# Antibody variants against endoribonuclease MazF4

The target is endoribonuclease MazF4 from Mycobacterium tuberculosis.

Target sequence: MNAPLRGQVYRCDLGYGAKPWLIVSNNARNRHTADVVAVRLTTTRRTIPTWVAMGPSDPLTGYVNADNIETLGKDELGDYLGEVTPATMNKINTALATALGLPWP

Starting antibody Fv, numbered sequentially along each chain: VH: QVQLQQSGPRLVRPSQTLSLTCAISGDSISSESVSWSWIRQSPSRGLEWLGRTRTRPGLRNYYAVSVKSRITVNPDTSRNQFTLQLNSVTPEDTALYYCARLNHDDKKGSKFDYWGQGTLVTVSS VL: QSALTQPASVSGSPGQSITISCTGTSSDVDYLNYLSWYQQHPDKAPKVLLYDVSKRPSGVSSRFSGSKSGNTASLTISGLQAEDQADYHCSSVLKPRIQVFGGGTKLTVL

Predicted starting complex, target first:
């Protein structure tokens, strides 16, 4: 099975139902470690800079919450749900930089 | 019809390991969308979730930070039961211990819907 | 101190309504959508009253209702009865893999 990749969405049931998670870790890590770093997709709507709405070409509706960052074991990943578009990933990169206090250009 | 039956010693000496067993009837330990937890209760701390085993064998167990260095929760699929082992106990581990099923099916919500009868464990010399 | 804060005690008279709060931090808002409430009479295991904030399992009286505003969930008991005298606990996921209970609230019916 191929390593999970940045921009892919998987279901994980971490104790409160199988929910969608977007992989945001770099692909070198994704190939070489037992875990990935991911952010939660949710149907809850919030209008703050760290939350990114899914676009019409994305695999799911709702919002990525870049404040909700978790390390997931590759063995915890369930169903593959698709890949977020490059345009949406660019917004998510901005949201992650904001959530983590990283320099913003 | 789901029943959780607890067993294990009620008196444990300091520095020893507390071991409890929870036998499941009317459900399978391998059932999807449920997980199996240990919870304890004392006057000073109230209810305290200790940890759970995964619904899929071989995946990581999850433990409360307060006990994670000392706790193991293990499933036994052949006997349809799960166990608690808490190492290096002190009198502060004296409590009423419960096993419980957490239902977390997306359609049925997240709730501890079945509990064992409780086991009062005293840690003293 | 628990990450979910409940008042230690609450009291009311028969027929009144009372409310018990359960407060997390602002970072817990999404996880509090999975908050559940438990009633515990003396010498008994807890029994689920509400799950997912406001949903009642079958067999639980409609006198028990739940709500959430921001990082605070509330259990409301209307038409208070003597048998409602018990301990009440909230519980939720605070991290995806960790379950937490509030400190518990003792309800006295006067």
């Amino acid at each position: 099975m191929n390593a999970p990749l940045r921009g892919q969405v998987y279901r994980c049931d971490l104790g409160y139902g199988a929910k969608p998670w977007l992989i945001v870790s770099n692909n070198a890590r994704n190939r070489h470690t037992a875990d990935v770093v991911a952010v939660r997709l949710t149907t809850t709507r919030r209008t703050i800079p760290t939350w990114v709405a899914m676009g019409p070409s994305d695999p799911l509706t709702g919002y990525v919450n870049a404040d909700n960052i978790e390390t997931l074991g590759k063995d915890e990943l369930g169903d593959y749900l698709g890949e977020v578009t490059p345009a949406t990933m660019n917004k998510i990169n901005t949201a992650l930089a904001t959530a983590l206090g990283l320099p913003w250009p | 019809q789901v029943q959780l039956q607890q067993s294990g010693p009620r008196l444990v000496r300091p520095s020893q390991t507390l071991s409890l067993t929870c036998a499941i009837s009317g459900d399978s330990i391998s059932s999807e969308s449920v997980s199996w937890s240990w919870i304890r209760q004392s006057p000073s701390r109230g209810l305290e979730w200790l940890g759970r085993t995964r619904t899929r064998p071989g995946l990581r167990n999850y433990y409360a930070v307060s006990v994670k260095s000392r706790i193991t929760v293990n499933p036994d699929t052949s006997r349809n039961q799960f166990t608690l082992q808490l190492n290096s106990v002190t009198p502060e581990d004296t409590a009423l211990y419960y096993c419980a099923r957490l239902n977390h099916d997306d359609k049925k919500g997240s709730k501890f819907d079945y509990w064992g009868q409780g086991t009062l464990v005293t840690v003293s010399s | 101190q628990s990450a979910l804060t409940q008042p230690a005690s609450v009291s009311g008279s028969p027929g009144q309504s009372i409310t018990i709060s359960c407060t997390g931090t602002s970072s817990d808002v999404d996880y509090l959508n999975y908050l559940s409430w438990y009633q515990q009479h003396p010498d008994k295991a807890p029994k689920v009253l509400l799950y997912d904030v406001s949903k009642r399992p079958s067999g639980v009286s409609s006198r028990f209702s739940g709500s959430k505003s921001g990082n605070t969930a509330s259990l409301t008991i209307s038409g208070l009865q003597a048998e409602d005298q018990a301990d009440y606990h909230c519980s939720s996921v605070l991290k995806p893999r960790i379950q937490v209970f509030g400190g518990g609230t003792k309800l006295t019916v006067l």

All structures and binding effects here are computed predictions, with no experimental measurements behind them.

## The CDR-H3 loop and its neighbours

Q: What does VH K107D, a charge reversal in CDR-H3, do to the starting design?

A: Predicted affinity is essentially unchanged, and the starting design remains the parent sequence, the one on which new variants are built. Neither lysine nor aspartate makes a lasting contact with the target here, which probably explains the tolerance. A few contacts appear elsewhere, including a hydrogen bond from VL Asn33 to target Thr44, without net benefit.

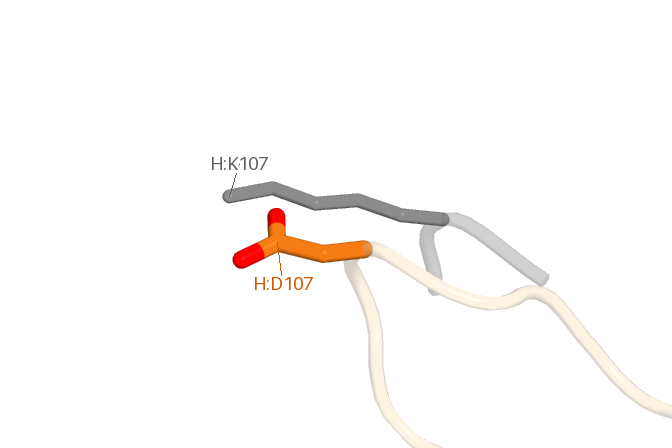
VH K107D, with the old side chain gray and the new one orange; target residues, blue in other close-ups, are too distant to be drawn. Dashes in these pictures mark polar contacts in a single prediction; the text goes by what most predictions agree on, which may be fewer bonds.

Q: How does VH H104R/D106Q fare together with VL P96L in CDR-L3?

A: The combination is expected to hurt and is dropped. In the parent sequence, VH His104 hydrogen-bonds to target Asp13, VH Asp106 forms a salt bridge with target Lys19, and VL Pro96 rests against target Leu14 and Glu70. The variant cannot be placed reliably on the target, so its contacts are unknown, and any of the three mutations could be responsible.

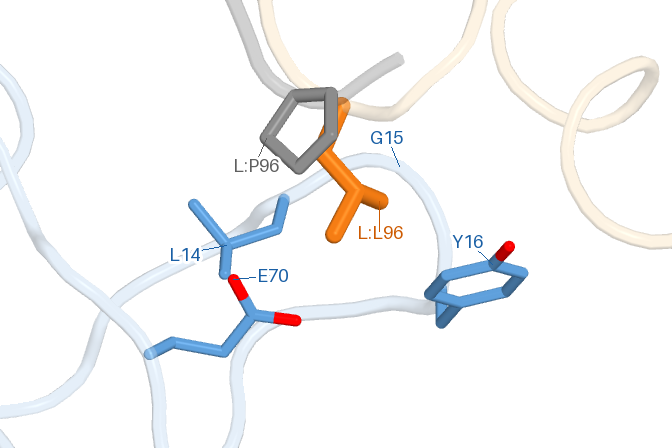
VL P96L near target Leu14, Gly15, Tyr16 and Glu70, with the old binder superimposed on the new pose.

Q: What happens with VH S35F/L59P, in CDR-H1 and CDR-H2?

A: Predicted affinity increases, and both mutations enter the parent sequence. VH Ser35 has no stable contact, whereas the larger phenylalanine just reaches target Asp13 and Gly15. VH Pro59 only grazes target Asp75, like the leucine it replaces. Elsewhere, VH Pro57 now meets target Gly78, and VH His104 gains a hydrogen bond to the backbone of target Gly15 and contact with Gly17. The benefit may come from better seating of neighbouring loops, though neither mutation is tested alone.

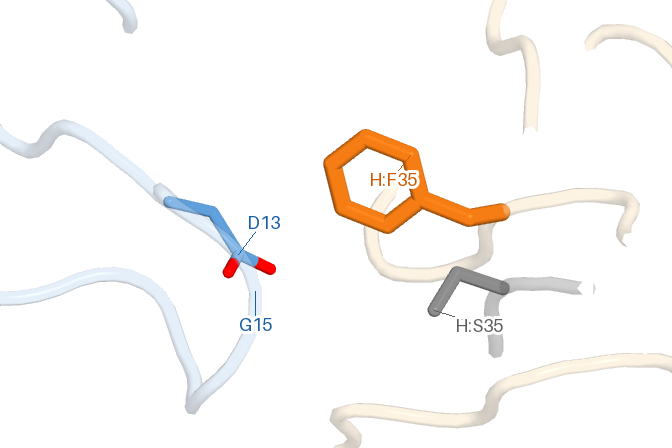
VH S35F beside target Asp13 and Gly15.

Q: What is the effect of pairing VH H104W with VL Y34D in CDR-L1?

A: Predicted affinity decreases sharply, so the parent sequence stays. VH His104 normally lies along target Asp13, Gly15 and Gly17, while VL Tyr34 touches target Tyr16 and Lys19 and hydrogen-bonds to Arg40. No dependable model of the new complex emerges. Tryptophan may be too bulky for its site, and aspartate cannot supply an aromatic surface, but these effects cannot be separated.

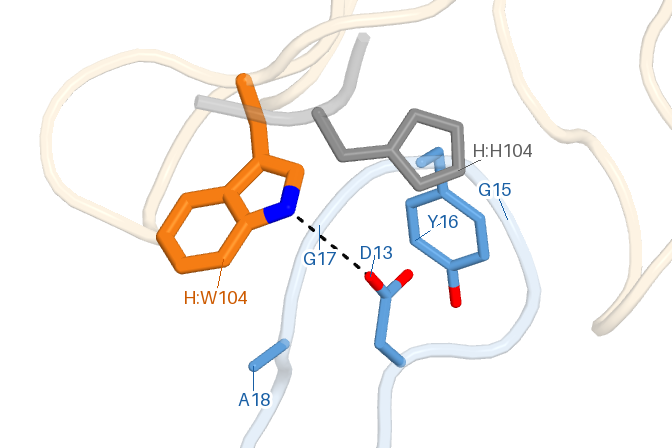
VH H104W with target Asp13, Gly15, Tyr16, Gly17 and Ala18.

Q: What does VH H104M do on its own?

A: It is expected to hurt badly and is set aside. The histidine hydrogen-bonds to target Asp13 and the backbone of Gly15; with methionine, the binding arrangement becomes uncertain. This single mutation shows that the position matters, probably because a flexible, nonpolar side chain cannot replace those polar interactions.

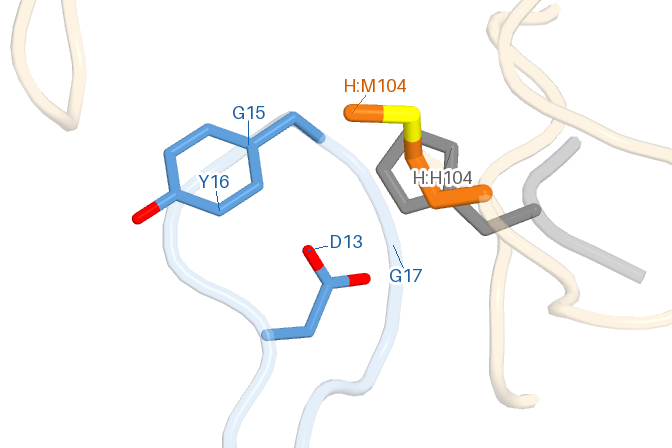
VH H104M with target Asp13, Gly15, Tyr16 and Gly17.

## CDR-H2, CDR-H3 and the light-chain loops

Q: How does VH R52G/R60L in CDR-H2, combined with VL V93F in CDR-L3, compare with the parent sequence?

A: It is expected to be roughly neutral and is not kept. Glycine at VH 52 loses the hydrogen bond to the backbone of target Leu14. Leucine at VH 60 gives up the salt bridge to target Asp75 but still touches Glu76. VL Phe93 covers target Gly15 and Tyr16, as valine does. New contacts, such as VH Tyr62 against target Leu14, may offset the losses, and neither arginine appears essential in this setting.

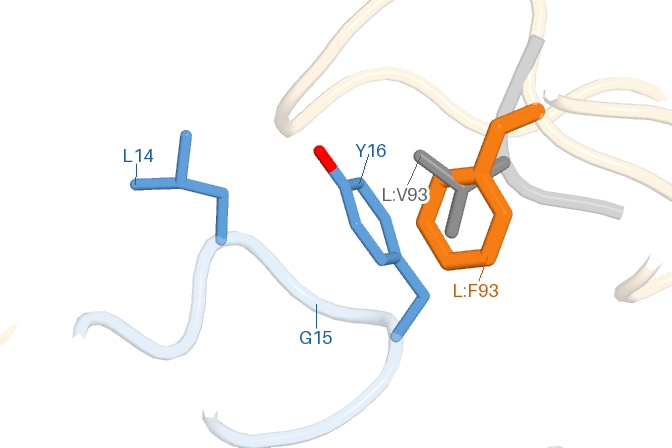
VL V93F beside target Leu14, Gly15 and Tyr16.

Q: What follows from VH R54H/R60N/H104L?

A: There is a large decrease in predicted affinity, and the variant is discarded. It replaces VH Arg54, which bonds to the backbone of target Asp75, and VH Arg60, which pairs with that residue's charge, as well as VH His104. The resulting pose is too uncertain to interpret. Leucine at VH 104 may share methionine's lack of hydrogen bonding, although the CDR-H2 mutations could contribute.

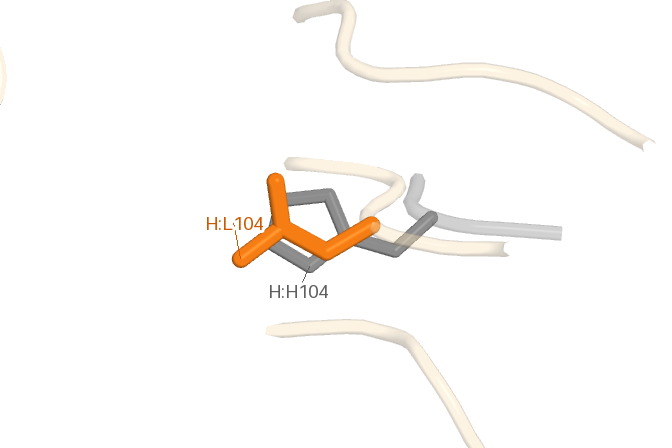
VH H104L, with the old binder superimposed on the new pose and no target residue near enough to draw.

Q: How does the design respond to VH P59R/H104Q with VL V93Q?

A: These mutations are expected to hurt greatly, and none is retained. In the parent sequence, VH Pro59 lightly brushes target Asp75, and VL Val93 sits against target Gly15 and Tyr16. The new contacts cannot be assigned with confidence. Glutamine can form hydrogen bonds, so polarity alone may be insufficient at VH 104, but the two accompanying mutations leave that open.

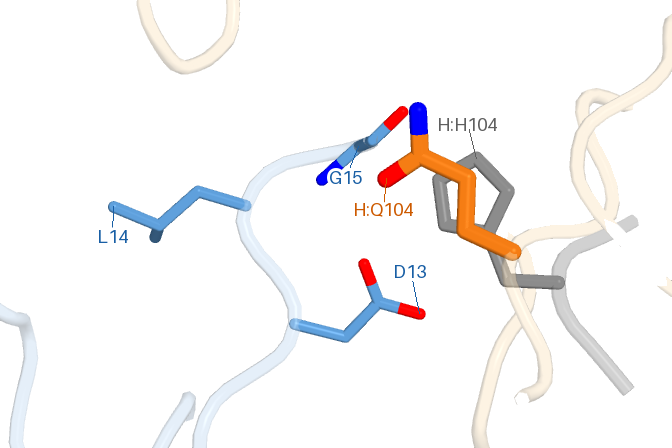
VH H104Q near target Asp13, Leu14 and Gly15, with the old binder overlaid on the new pose.

Q: What is the result of VH H104T with VL D30E/I98V?

A: Predicted affinity increases substantially, and all three mutations join the parent sequence. VH Thr104 keeps the hydrogen bond to target Asp13 and lies against Gly15 and Tyr16, although histidine's bond to the Gly15 backbone is gone. In CDR-L1, VL Glu30 forms a salt bridge with target Arg40 where aspartate has no lasting contact, plausibly because it is one methylene longer. VL 98 makes no stable contact either way. VH Phe35 and VH Leu102 also settle against target Gly15. Both the compact hydrogen-bonding residue and the new charge pair may help, but their shares are unknown.

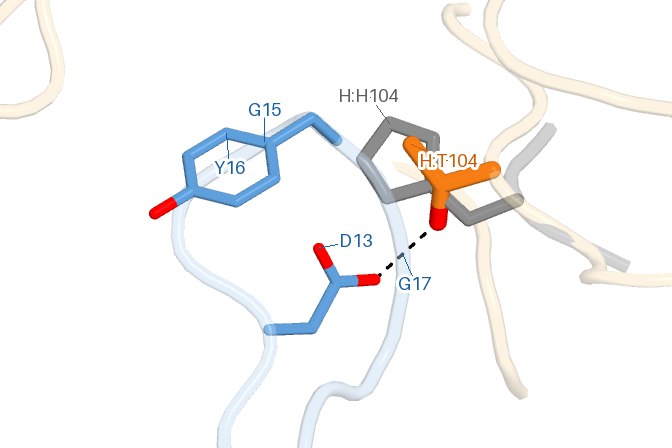
VH H104T with target Asp13, Gly15, Tyr16 and Gly17.

Q: Where does VH R60K/T104L with VL Y34W leave the design?

A: Predicted affinity decreases steeply, and the parent sequence stands. Before mutation, VH Arg60 pairs with target Asp75 and Glu76, VH Thr104 bonds to target Asp13, and VL Tyr34 contacts target Tyr16, Lys19 and Arg40. Afterwards the complex has no trustworthy geometry. Lysine preserves charge and tryptophan preserves aromaticity, so losing the threonine hydroxyl is a reasonable suspect, though the larger ring may also fit poorly.

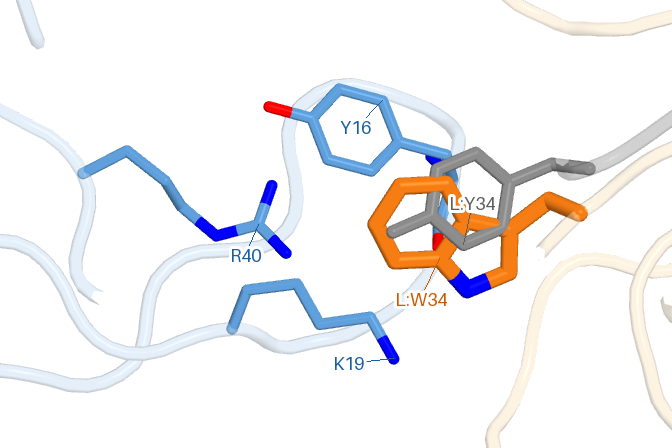
VL Y34W beside target Tyr16, Lys19 and Arg40.

Q: What does the single mutation VH R60T do?

A: It is expected to help slightly and is carried forward. Threonine gives up arginine's salt bridges to target Asp75 and Glu76 but nestles against both residues. Three hydrogen bonds from other VH residues disappear, while VL Arg97 and VL Gln99 gain bonds to the backbones of target Leu14 and Gly15, respectively. This acidic patch apparently does not require a positive charge at VH 60, and the small gain may reflect a better fit of CDR-L3.

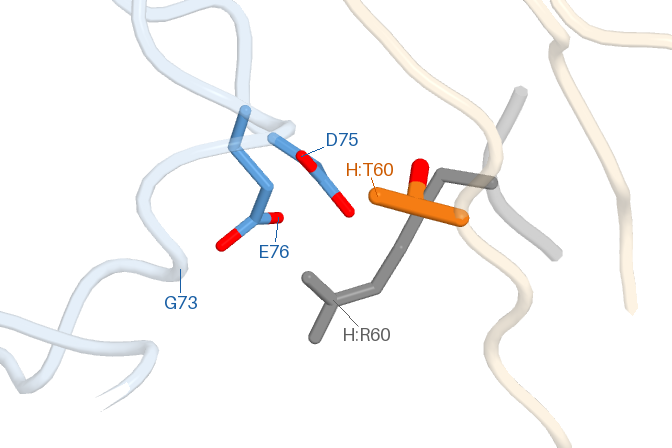
VH R60T with target Gly73, Asp75 and Glu76.

Q: How does VH P57K/T104Y compare?

A: The pair is expected to hurt severely and is left behind. VH Pro57 ordinarily lies against target Glu76, Leu77 and Gly78, and VH Thr104 fits beside target Asp13, Gly15 and Tyr16. The variant yields no reliable pose. Tyrosine has a hydroxyl, but carries it much farther from the backbone than threonine does and may crowd the target loop. A cost from the lysine cannot be excluded.

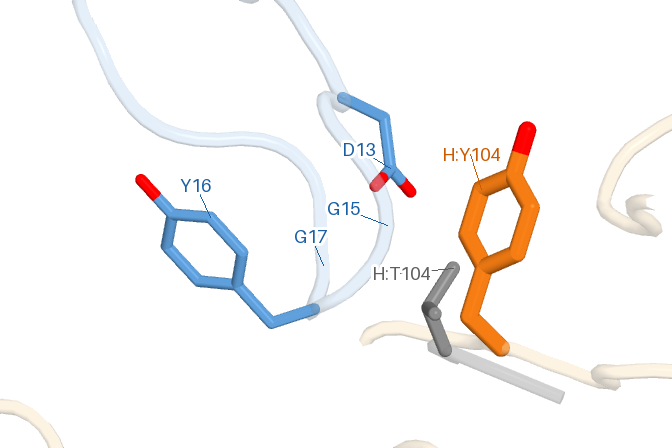
VH T104Y with target Asp13, Gly15, Tyr16 and Gly17.

## Around target Tyr16, Asp75 and Glu76

Q: What is the outcome of VH P57K with VL Y34V/R97Y?

A: Predicted affinity decreases by a wide margin, so the variant is not adopted. VL Val34 still touches target Tyr16 but no longer reaches Lys19. VL Tyr97 preserves the contacts with target Leu14, yet loses arginine's salt bridge to Glu76 and hydrogen bond to the Thr71 backbone. VH Lys57 trades proline's packing for contact with target Asp75 and a bond to the Leu77 backbone. VH Arg52 and VH Arg54 now pair with target Glu76, apparently without making up for the combined losses.

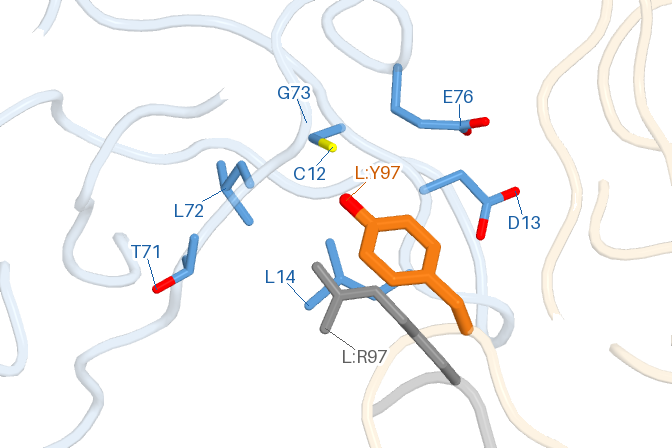
VL R97Y among target Cys12, Asp13, Leu14, Thr71, Leu72, Gly73 and Glu76.

Q: What comes of VH G58S/S110V, in CDR-H2 and CDR-H3?

A: Predicted affinity stays about level, and the parent sequence is retained. Like the glycine, VH Ser58 hydrogen-bonds to the backbone of target Asp75. VH Val110 makes fuller contact with target Tyr16 than serine does, but VH Pro57 and VH Thr60 lose some of their packing. The gains and losses may simply cancel.

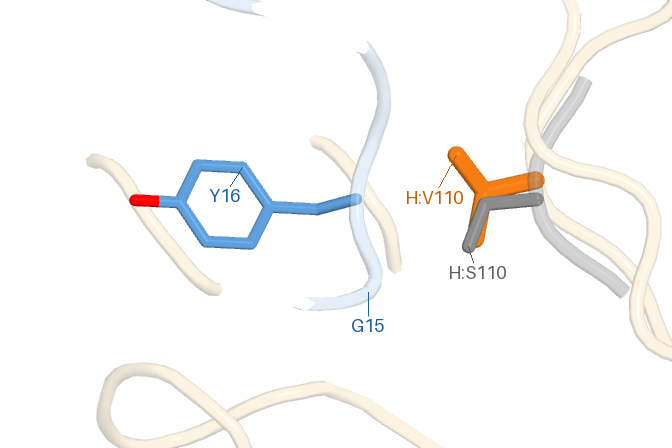
VH S110V beside target Gly15 and Tyr16.

Q: How does VL V93I/R97W, entirely within CDR-L3, fare?

A: It is expected to hurt considerably and is rejected. VL Ile93 touches target Tyr16 just as valine does. VL Trp97 spreads over target Leu14, Leu72 and Glu76 and bonds to the Asp13 backbone, but the Glu76 salt bridge and Thr71 hydrogen bond vanish. VL Gln99 also loses its bond to target Gly15. Both aromatic replacements of VL Arg97 thus accompany large losses, suggesting that its charge and hydrogen bonding matter, though neither is tested in isolation.

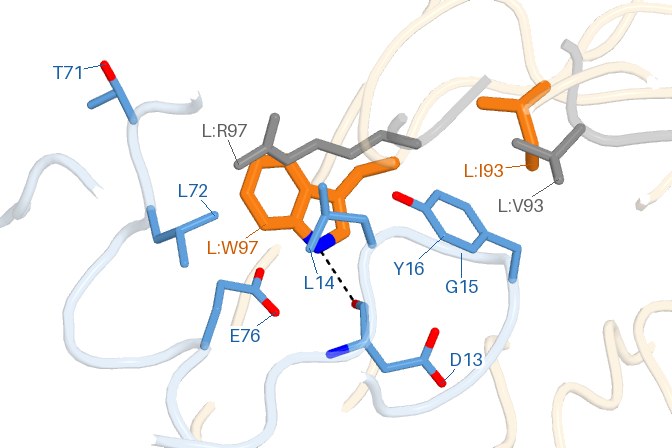
VL V93I/R97W with target Asp13, Leu14, Gly15, Tyr16, Thr71, Leu72 and Glu76.

Q: What does VH G58T do alongside VL Y31Q in CDR-L1?

A: A large decrease in predicted affinity follows, and neither mutation is kept. VL Tyr31 rests against target Tyr16, whereas glutamine finds no stable partner. VH Thr58 maintains a hydrogen bond to the backbone of target Asp75, but neighbouring VH Pro57 loses contact with target Glu76, Leu77 and Gly78. The cause could be the missing aromatic ring, a branched residue disturbing CDR-H2, or both.

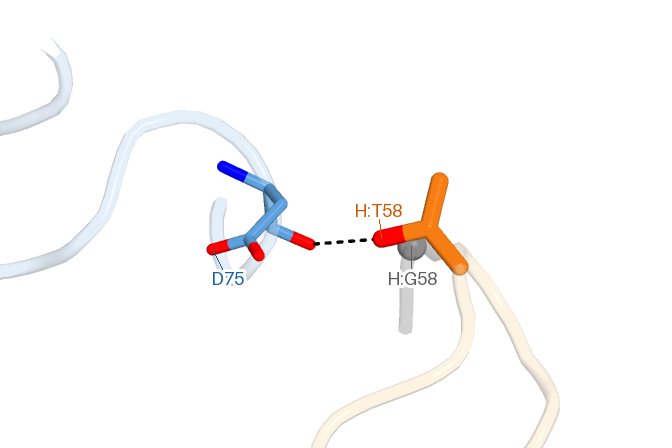
VH G58T beside target Asp75.

Q: What is the effect of VL V93M alone?

A: Predicted affinity decreases, so valine stays. Methionine extends the contact from target Tyr16 to Leu14 and Gly15 as well. Meanwhile, VH Thr104 loses its packing against target Tyr16, VL Pro96 against target Leu14, and VH Thr60 against target Glu76. The new side chain may gain contacts at the expense of other residues. Size alone is an unlikely explanation, since phenylalanine is tolerated here in an earlier combination.

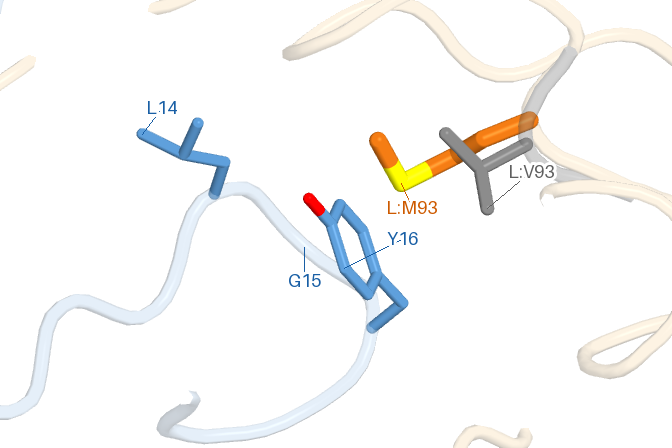
VL V93M beside target Leu14, Gly15 and Tyr16.

## The whole interface

The best design carries VH S35F/L59P/R60T/H104T and VL D30E/I98V. Its predicted affinity is much higher than that of the starting design, and its interface is modelled with moderate confidence.

Final sequence: VH: QVQLQQSGPRLVRPSQTLSLTCAISGDSISSESVFWSWIRQSPSRGLEWLGRTRTRPGPTNYYAVSVKSRITVNPDTSRNQFTLQLNSVTPEDTALYYCARLNTDDKKGSKFDYWGQGTLVTVSS VL: QSALTQPASVSGSPGQSITISCTGTSSDVEYLNYLSWYQQHPDKAPKVLLYDVSKRPSGVSSRFSGSKSGNTASLTISGLQAEDQADYHCSSVLKPRVQVFGGGTKLTVL

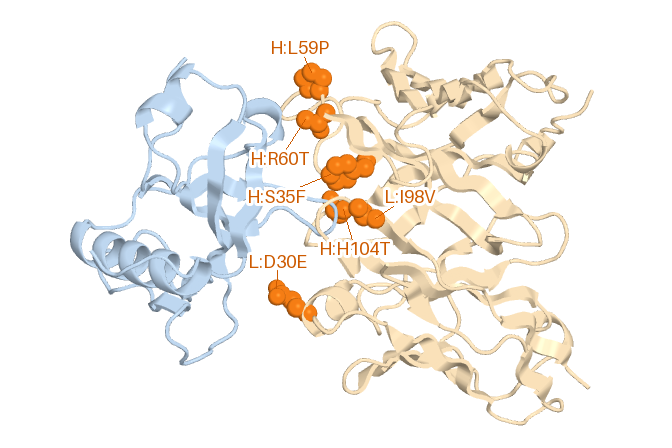
The final complex, with the target pale blue, the binder pale orange and side chains that differ from the start shown as orange spheres.

The predictions favor a binder that surrounds the target loop from Asp13 to Tyr16. At VH 104 they prefer a compact side chain that hydrogen-bonds to target Asp13: threonine in the best design, or histidine before it. VH Phe35 and VH Leu102 lie against target Gly15, while aromatic VL Tyr31 and VL Tyr34 join the small, hydrophobic VL Val93 around target Tyr16.

Beside that loop, they favor arginine at VL 97 to link target Leu14, Thr71 and Glu76, proline at VL 96 against target Leu14 and Glu70, and glutamate at VL 30 to reach target Arg40. Along target Asp75 to Gly78, close packing and a backbone hydrogen bond from VH Pro57, Gly58 and Thr60 serve well, with no positive charge needed at VH 60.

The clearest choices to avoid are methionine at VH 104 and at VL 93. Combined mutations also argue, less directly, against other long, bulky or nonpolar residues at VH 104, aromatic replacements for VL Arg97, and the loss of VL Tyr31 or VL Tyr34.